# Substitutions in a minibinder against a *Phytophthora rubi* RiboL-PSP-HEPN domain-containing protein

The surface covered by the modelled minibinder comprised two helical stretches of the target, the loop joining them, and the C-terminal end of the chain. The target was a RiboL-PSP-HEPN domain-containing protein from *Phytophthora rubi*, and the binder was 78 residues long.

Target sequence: MLNEITKNKDALASHESLKKTADDWKQKCIRAENEAAAARVPYATLESLQDENRFLKKNVDSLDACCSIERRIDDFAKHRVNDFQTMPRKSRRELIISWLEGFDHRRASWLHGQFAAFVHDRNRICHDNGVLQVDHNSFLRVCDEIKQDLDQLDVDTRNAHLLL

Starting binder sequence: MPPRTVVVRASNARLPLKVMSAARRLGLRAKANVTNFNILAIPVRTAEQEEEIARIAGPENVEVYDEEEFREFVRRLA

Co-folded model of the target and the binder:
């Protein structure tokens, strides 16, 4: 119970900090656009502002993906274990992989790798405030693949024998 | 020894991982039910393996089946 409350408080605080940072960048972009309009800013300066805006949009997309994938993993696991709320997030991912290993080693190995890649980049994005070294396109691809795999597992378990 | 299957009904959320880990150390393949991870089946080859899984899972959480009993157990889960 206490661990759950602490984890939710920490996650909310991290999310609010990242949102504030994104809002700050948005205001910088608005101010820069206004300055360009008023001063007839040279093309090179406008290009720099456009690059900054694209970077901020990528960060927002990656933050959205982090939240979406964490929610999807939780949704997959929560109906499959007793007392789900007592499990640390790492244990939830480990349980999914250990379960899948019993049916399909290659599929389990693949998903384990995707979870590891996701966690690595998520930690940089969420705790390092959008570190520039994250390859956003690769990260979003990993997120899409995780979602697709979990969606397919829901379908496979619905259509397969519910046998061991 | 004829093949037997140890079935574990986990009493808490931490037990499935403990049982799966123990099975891996013994070279055994544990399978959880496709929709209820608290139900695990571990085929065992020796009495020593059976006893170790039962120790880890808690004997009160374990039932051991022969081949026909296990087939019937699986049918009832459907």
């Amino acid at each position: 119970m206490l661990n759950e409350i602490t984890k939710n408080k920490d996650a909310l605080a991290s999310h609010e900090s990242l949102k504030k940072t994104a809002d700050d960048w948005k205001q910088k972009c608005i101010r820069a656009e206004n300055e360009a309009a008023a001063a007839r800013v040279p093309y090179a300066t406008l290009e720099s502002l456009q690059d900054e805006n694209r970077f901020l949009k990528k960060n927002v997309d990656s933050l959205d993906a982090c939240c979406s994938i964490e929610r999807r993993i939780d949704d997959f696991a929560k109906h499959r274990v007793n007392d789900f709320q007592t499990m640390p997030r790492k244990s939830r991912r480990e349980l999914i992989i250990s379960w899948l290993e019993g049916f399909d080693h290659r599929r389990a190995s693949w998903l384990h790798g995707q979870f590891a890649a996701f966690v690595h980049d998520r930690n940089r994005i969420c705790h390092d405030n959008g570190v520039l070294q994250v390859d956003h396109n690769s990260f979003l691809r990993v997120c899409d693949e995780i979602k697709q795999d979990l969606d397919q597992l829901d379908v496979d378990t619905r259509n397969a024998h519910l046998l061991l | 020894m004829p093949p037997r299957t140890v079935v574990v009904r986990a009493s808490n959320a931490r037990l499935p991982l403990k049982v799966m880990s123990a099975a891996r150390r013994l070279g055994l393949r544990a399978k959880a039910n496709v929709t209820n991870f608290n139900i695990l089946a571990i085929p065992v080859r020796t009495a020593e393996q059976e006893e170790e899984i039962a120790r880890i899972a808690g004997p009160e959480n374990v039932e051991v089946y022969d081949e026909e009993e296990f087939r019937e157990f699986v049918r009832r889960l459907a």

All structures were predicted, and effects on binding were computed from their interfaces rather than measured. In each round, a script made one substitution in the parent sequence, meaning the best design up to that point.

## 1. N38Q

The binder loop substitution N38Q was predicted to stabilize the complex greatly. The starting design could not be placed reliably on the target, so no contacts could be assigned to N38. In the variant, Q38 lay against target N82 and formed a hydrogen bond to its backbone. Glutamine carries the same amide as asparagine on a side chain one methylene longer, and that reach probably made the bond possible. Q38 was carried forward.

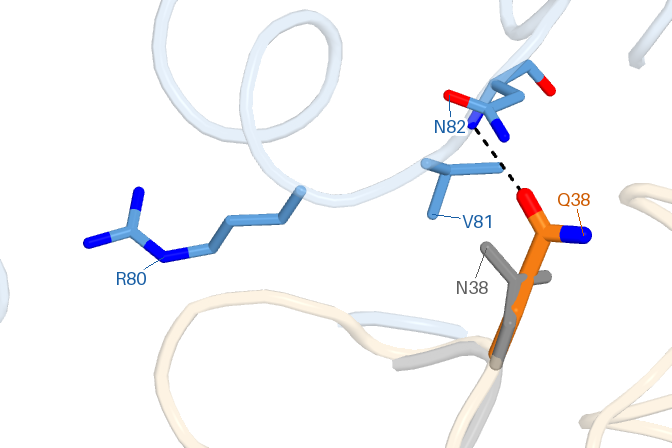
N38Q beside target R80, V81 and N82, with the old side chain in gray, the new one in orange and target residues in blue. These views use one predicted model apiece and draw its polar contacts as dashes; the text follows the consensus of the predictions, so the two can differ.

## 2. V34K

V34K, in a binder loop, was computed to be strongly unfavorable. V34 had rested against target F103, T157 and L163 while its backbone formed a hydrogen bond with target R80. With lysine, no dependable binding geometry emerged. A long, charged side chain was probably a poor match for this largely nonpolar patch, where it would have had to shed water with little compensation.

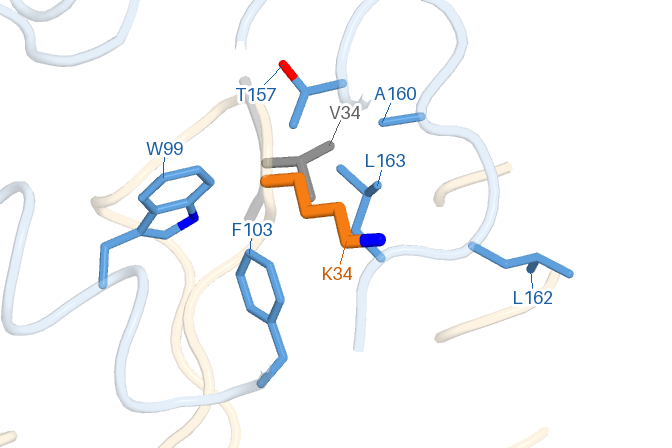
V34K with target W99, F103, T157 and L163.

## 3. A30E

The modelled interface deteriorated sharply with the binder loop substitution A30E. A30 had only grazed target G102, yet the glutamate variant had no well-defined position on the target. So slight a contact did not explain the loss, although there may have been too little room for a larger, charged group.

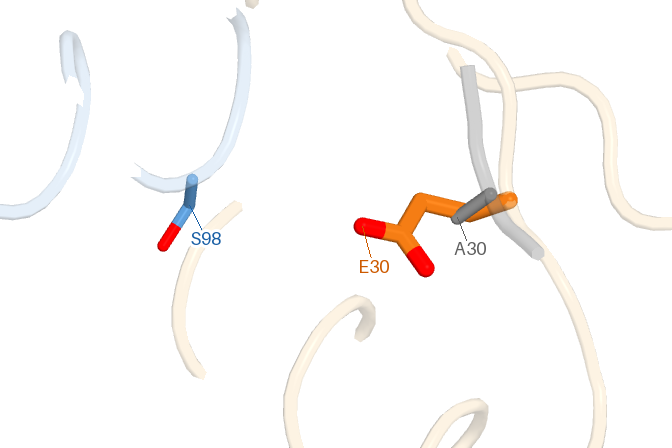
A30E near target S98.

## 4. V34Q

V34Q, in the binder loop, was predicted to be deleterious. Glutamine preserved the backbone hydrogen bond to target R80 and the contacts with F103 and T157, but met W99 and L162 in place of L163. Elsewhere, binder R14 gained a contact with target P88. Taken with V34K, the result suggested that this patch preferred a compact hydrophobic residue and tolerated a neutral amide better than a charge. The parent sequence kept V34.

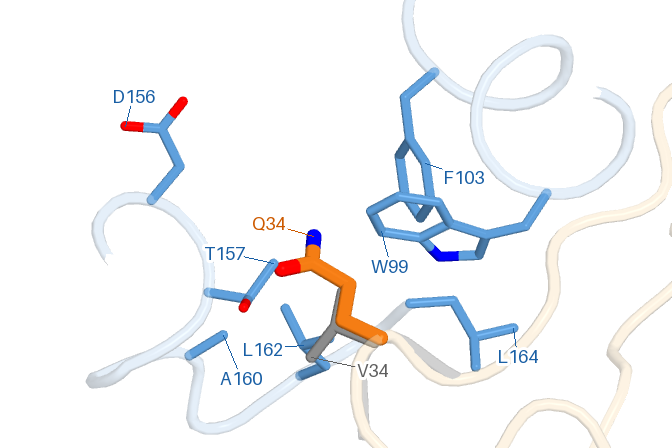
V34Q among target W99, F103, T157 and L162.

## 5. A41Y

In the binder's second strand, A41Y was predicted to destabilize the complex severely. The alanine methyl group had contacted L164, the target's last residue, whereas the tyrosine variant could not be docked with confidence. A phenolic ring was probably too bulky for the space beside that leucine.

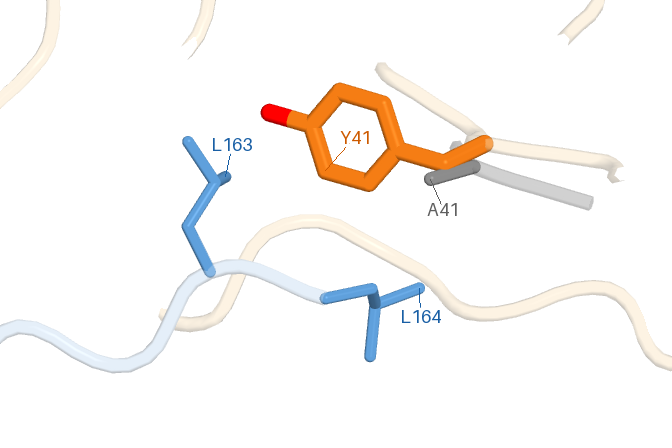
A41Y beside target L163 and L164.

## 6. K31S

The binder loop substitution K31S was computed to be unfavorable. K31 had lain against target G102, and with serine the binder's placement became uncertain. Lysine's methylene groups can cover the flat surface that a glycine leaves on a helix, and serine may have been too short to do so.

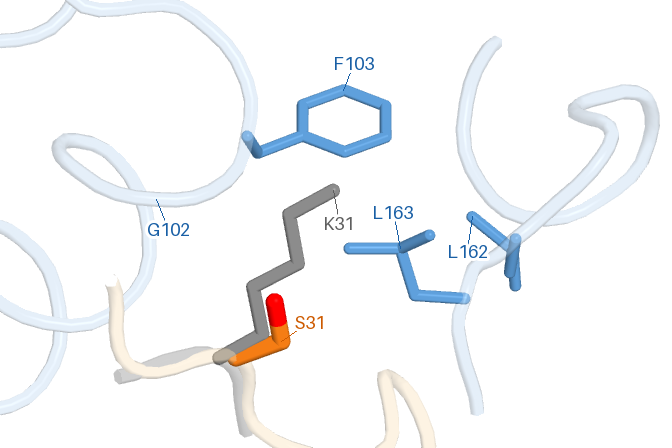
K31S with target G102, F103, L162 and L163.

## 7. A32P

A32P, also in the binder loop, was predicted to be highly deleterious. A32 had made only marginal contact with target W99, F103 and L164, and the variant yielded no reliable complex. Because proline restricts backbone rotation and lacks an amide hydrogen, it may have distorted the loop that presented binder V34 and Q38.

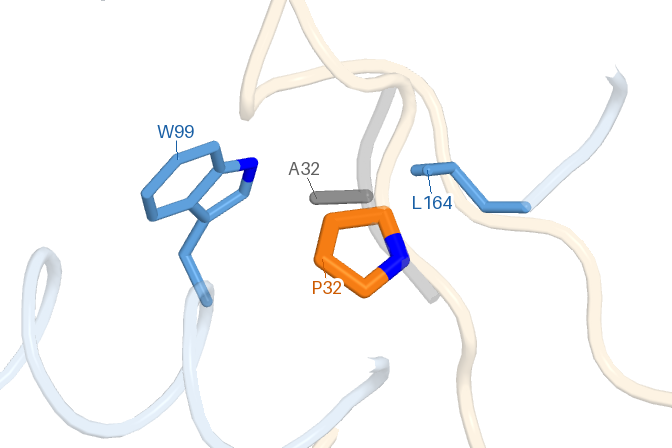
A32P near target W99 and L164.

## 8. L17R

With L17R, in the binder's first helix, the modelled interface deteriorated. L17 had nestled against target S91, E94 and L95, but the arginine variant had no trustworthy orientation. Although E94 offered a possible charge partner, this site appeared better suited to a nonpolar side chain. The parent sequence still carried N38Q alone.

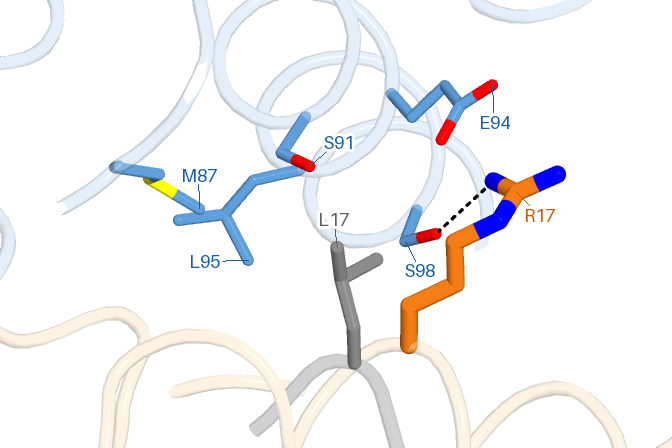
L17R facing target M87, S91, E94, L95 and S98.

## 9. P16A

P16A, in the binder's first helix, was computed to be strongly favorable. P16 had brushed target L95, and A16 made no persistent target contact, so direct interactions at this position did not account for the gain. New contacts appeared elsewhere, between binder A32 and target W99 and between binder L77 and target L164. Alanine supports helical structure whereas proline often interrupts it, so a more regular helix may have seated the whole binder better. A16 joined Q38 in the parent sequence.

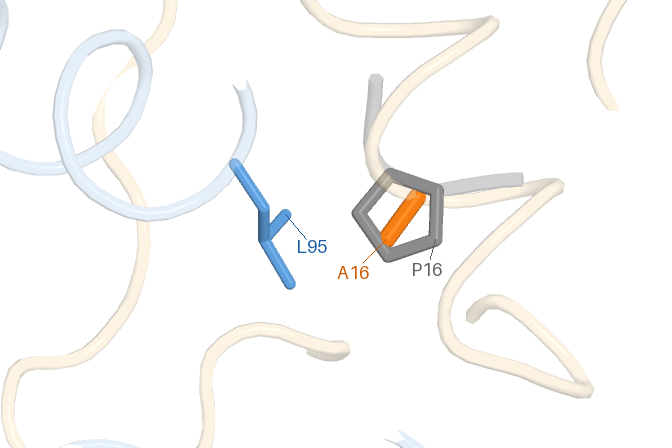
P16A beside target L95.

## 10. L17G

A large destabilization of the complex was predicted for L17G in the same helix. In the new parent sequence, L17 had contacted target M87, S91, E94 and L95; with glycine, the binding mode was unresolved. Glycine removed the side chain and may also have loosened the helix. Like L17R, this pointed to a need for hydrophobic packing here.

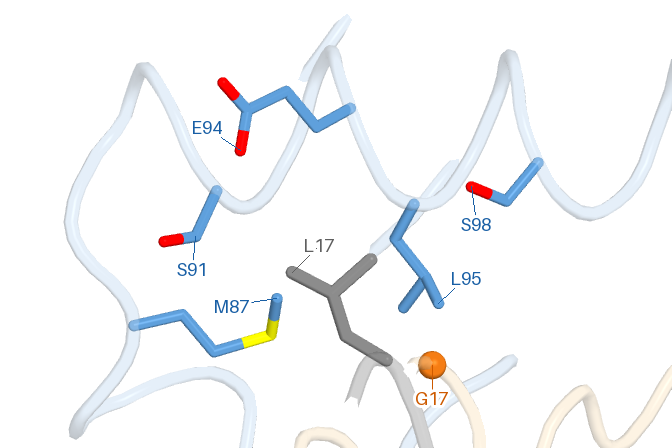
L17G with target M87, S91, E94, L95 and S98.

## 11. S21R

S21R, one turn further along the binder's first helix, was predicted to be beneficial. S21 had made no lasting contact with the target, whereas R21 formed a salt bridge with target E94. Binder N12, A13 and M20 also gained contacts with target D83, F84 and L95, respectively, although the backbone hydrogen bond from binder V34 to target R80 was lost. The charge pair and added packing apparently outweighed that loss, and R21 entered the parent sequence.

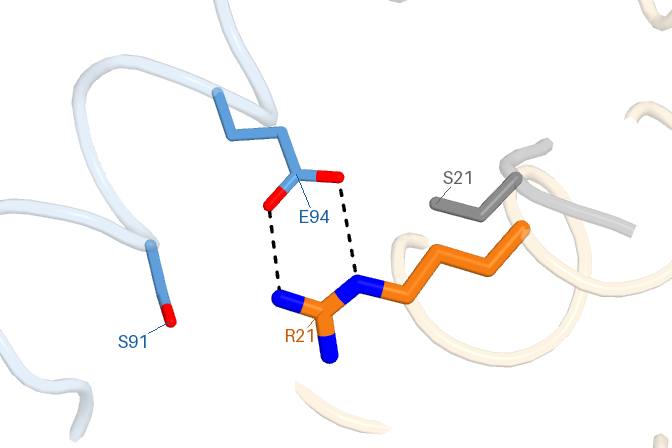
S21R near target S91 and E94.

## 12. A32S

The binder loop substitution A32S was predicted to be neutral. In this parent sequence A32 only skimmed target W99 and L164. Serine settled against W99, and binder N12 gained a contact with target N82. Unlike proline, serine was presumably compatible with the loop's shape, but the added contacts brought no computed advantage and A32 was retained.

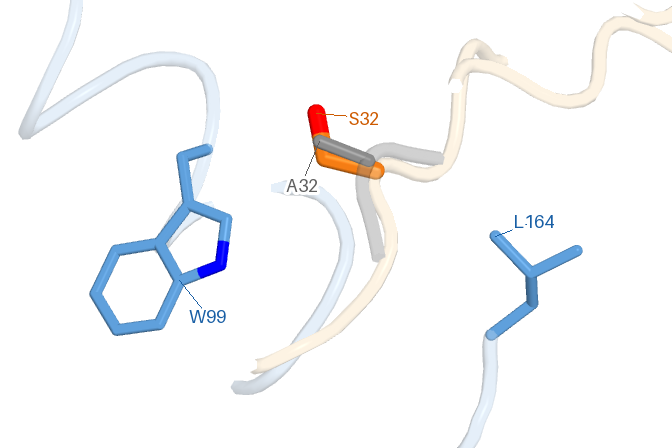
A32S beside target W99 and L164.

## 13. N33W

At the next binder loop position, N33W was predicted to destabilize the complex. N33 had rested on target L164, whereas tryptophan contacted L162 instead. The large indole may have been unable to fit where asparagine sat, so greater hydrophobicity did not help even beside these leucines.

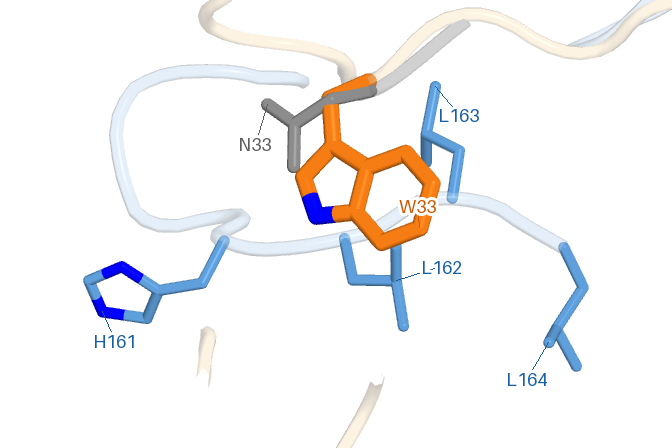
N33W alongside target H161, L162, L163 and L164.

## 14. L77F

L77F, in the binder's third helix, left the modelled interface about as favorable as before. L77 had contacted target L164. F77 made no consistent target contact, but binder F73 now met L164 and may have compensated. The substitution was not carried forward.

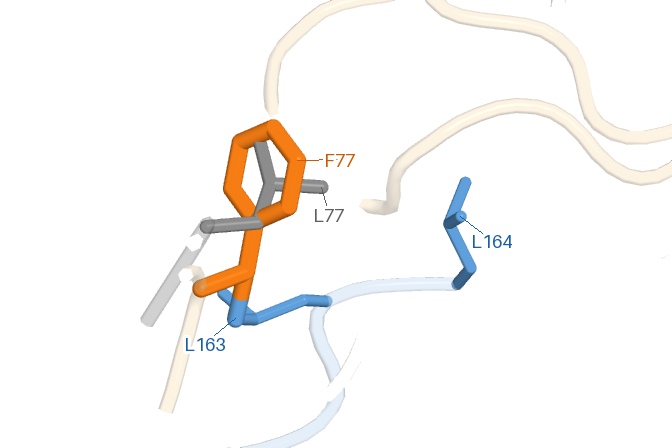
L77F near target L163 and L164.

## 15. R21E

The charge reversal R21E, in the binder's first helix, was computed to be very unfavorable. The salt bridge to target E94 disappeared, and E21 found no stable partner on the target. Binder A13 lost its backbone hydrogen bond with target N82 and its contact with F84, while binder R14 lost contact with target M87. A new hydrogen bond from the A13 backbone to target D83, and contacts from binder K31 to target G102 and F103, did not compensate. The penalty exceeded the earlier gain over serine, which suggested that repulsion from E94 added to the cost of losing the salt bridge.

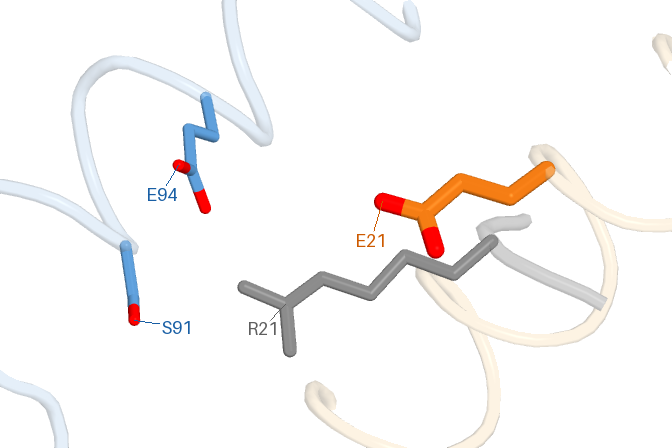
R21E with target S91 and E94.

## 16. V74L

For V74L, in the binder's third helix, the predicted effect was neutral. V74 had scarcely reached target L164, while the longer leucine lay against both L163 and L164. Extra packing on the target's terminus from this position seemed to add little, and V74 was retained.

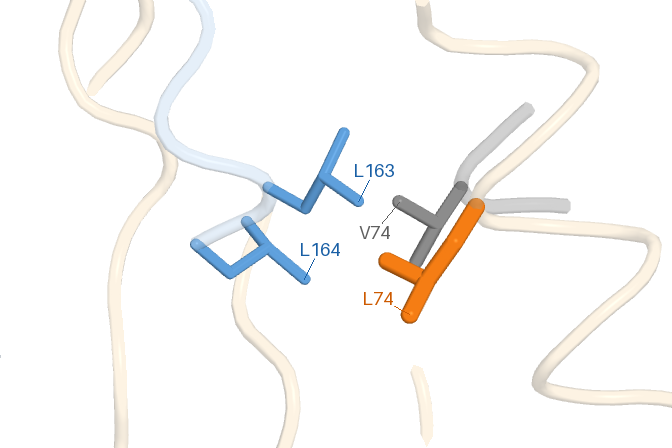
V74L beside target L163 and L164.

## 17. L17F

The modelled interface deteriorated greatly with L17F in the binder's first helix. L17 had fitted against target S91, E94 and L95, but no convincing arrangement was obtained with phenylalanine. Its rigid ring was probably the wrong size or shape for the site. Alongside the arginine and glycine variants, this implied that fit mattered as well as hydrophobicity.

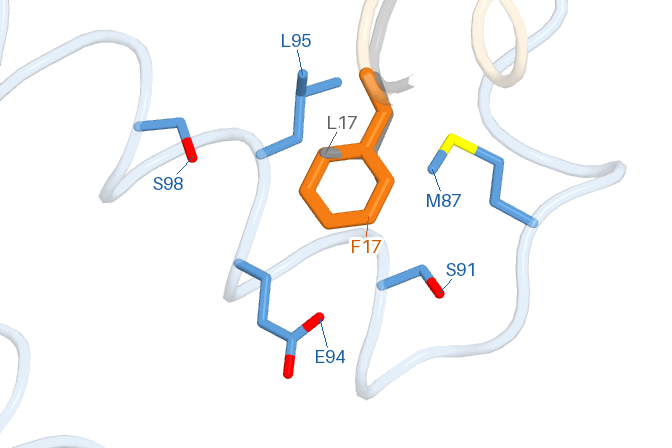
L17F facing target M87, S91, E94, L95 and S98.

## The best design and the target's preferences

The best design carried P16A, S21R and N38Q. Its complex was predicted with confidence and was computed to be far more favorable than that of the starting design.

Final binder sequence: MPPRTVVVRASNARLALKVMRAARRLGLRAKANVTNFQILAIPVRTAEQEEEIARIAGPENVEVYDEEEFREFVRRLA

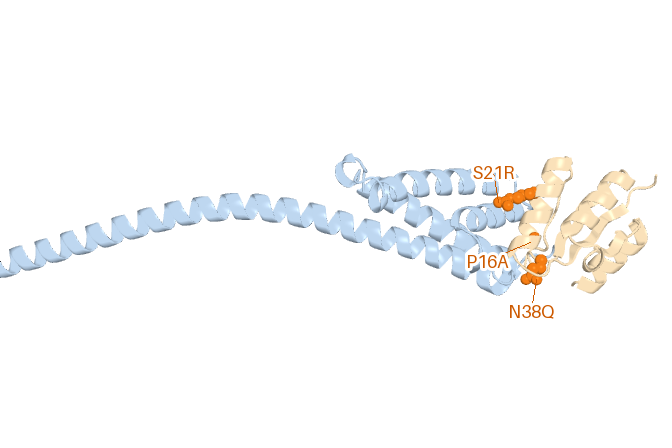
The whole final complex, with the target in pale blue, the binder in pale orange and side chains that differ from the start as orange spheres.

In this model, the binder's first helix ran along the target's connecting loop and the helix after it. Binder A13 contacted target V81, F84 and M87 and shared a backbone hydrogen bond with N82, while the flanking N12 and R14 met target D83 and M87. Binder L17 and M20 covered target L95, and both R21 and R24 formed salt bridges with target E94, with R24 also hydrogen-bonding to S98.

From the binder loop, F37 paired its backbone with that of target R80 and lay against V81, L95 and W99. Q38 formed hydrogen bonds with target N82, and V34 rested on target T157 and L163. Binder K31, N33, A41 and L77 surrounded target L164. The roles of positions that were never substituted, including 13, 20, 24 and 37, were inferred from the model alone.

In the binder's first helix, the predictions favored a helix-forming alanine over proline at 16, a medium-sized aliphatic leucine at 17, and a long, positive side chain at 21 opposite target E94. They disfavored arginine, glycine or phenylalanine at 17 and a negative charge at 21. In the loop and adjoining strand, they favored an amide long enough to reach target N82 from 38, a compact hydrophobic residue at 34, lysine over serine at 31, and small residues at 30, 32 and 41. They disfavored glutamate at 30, proline at 32, long polar or charged side chains at 34, and bulky aromatic rings at 33 and 41 beside the target's terminal leucine.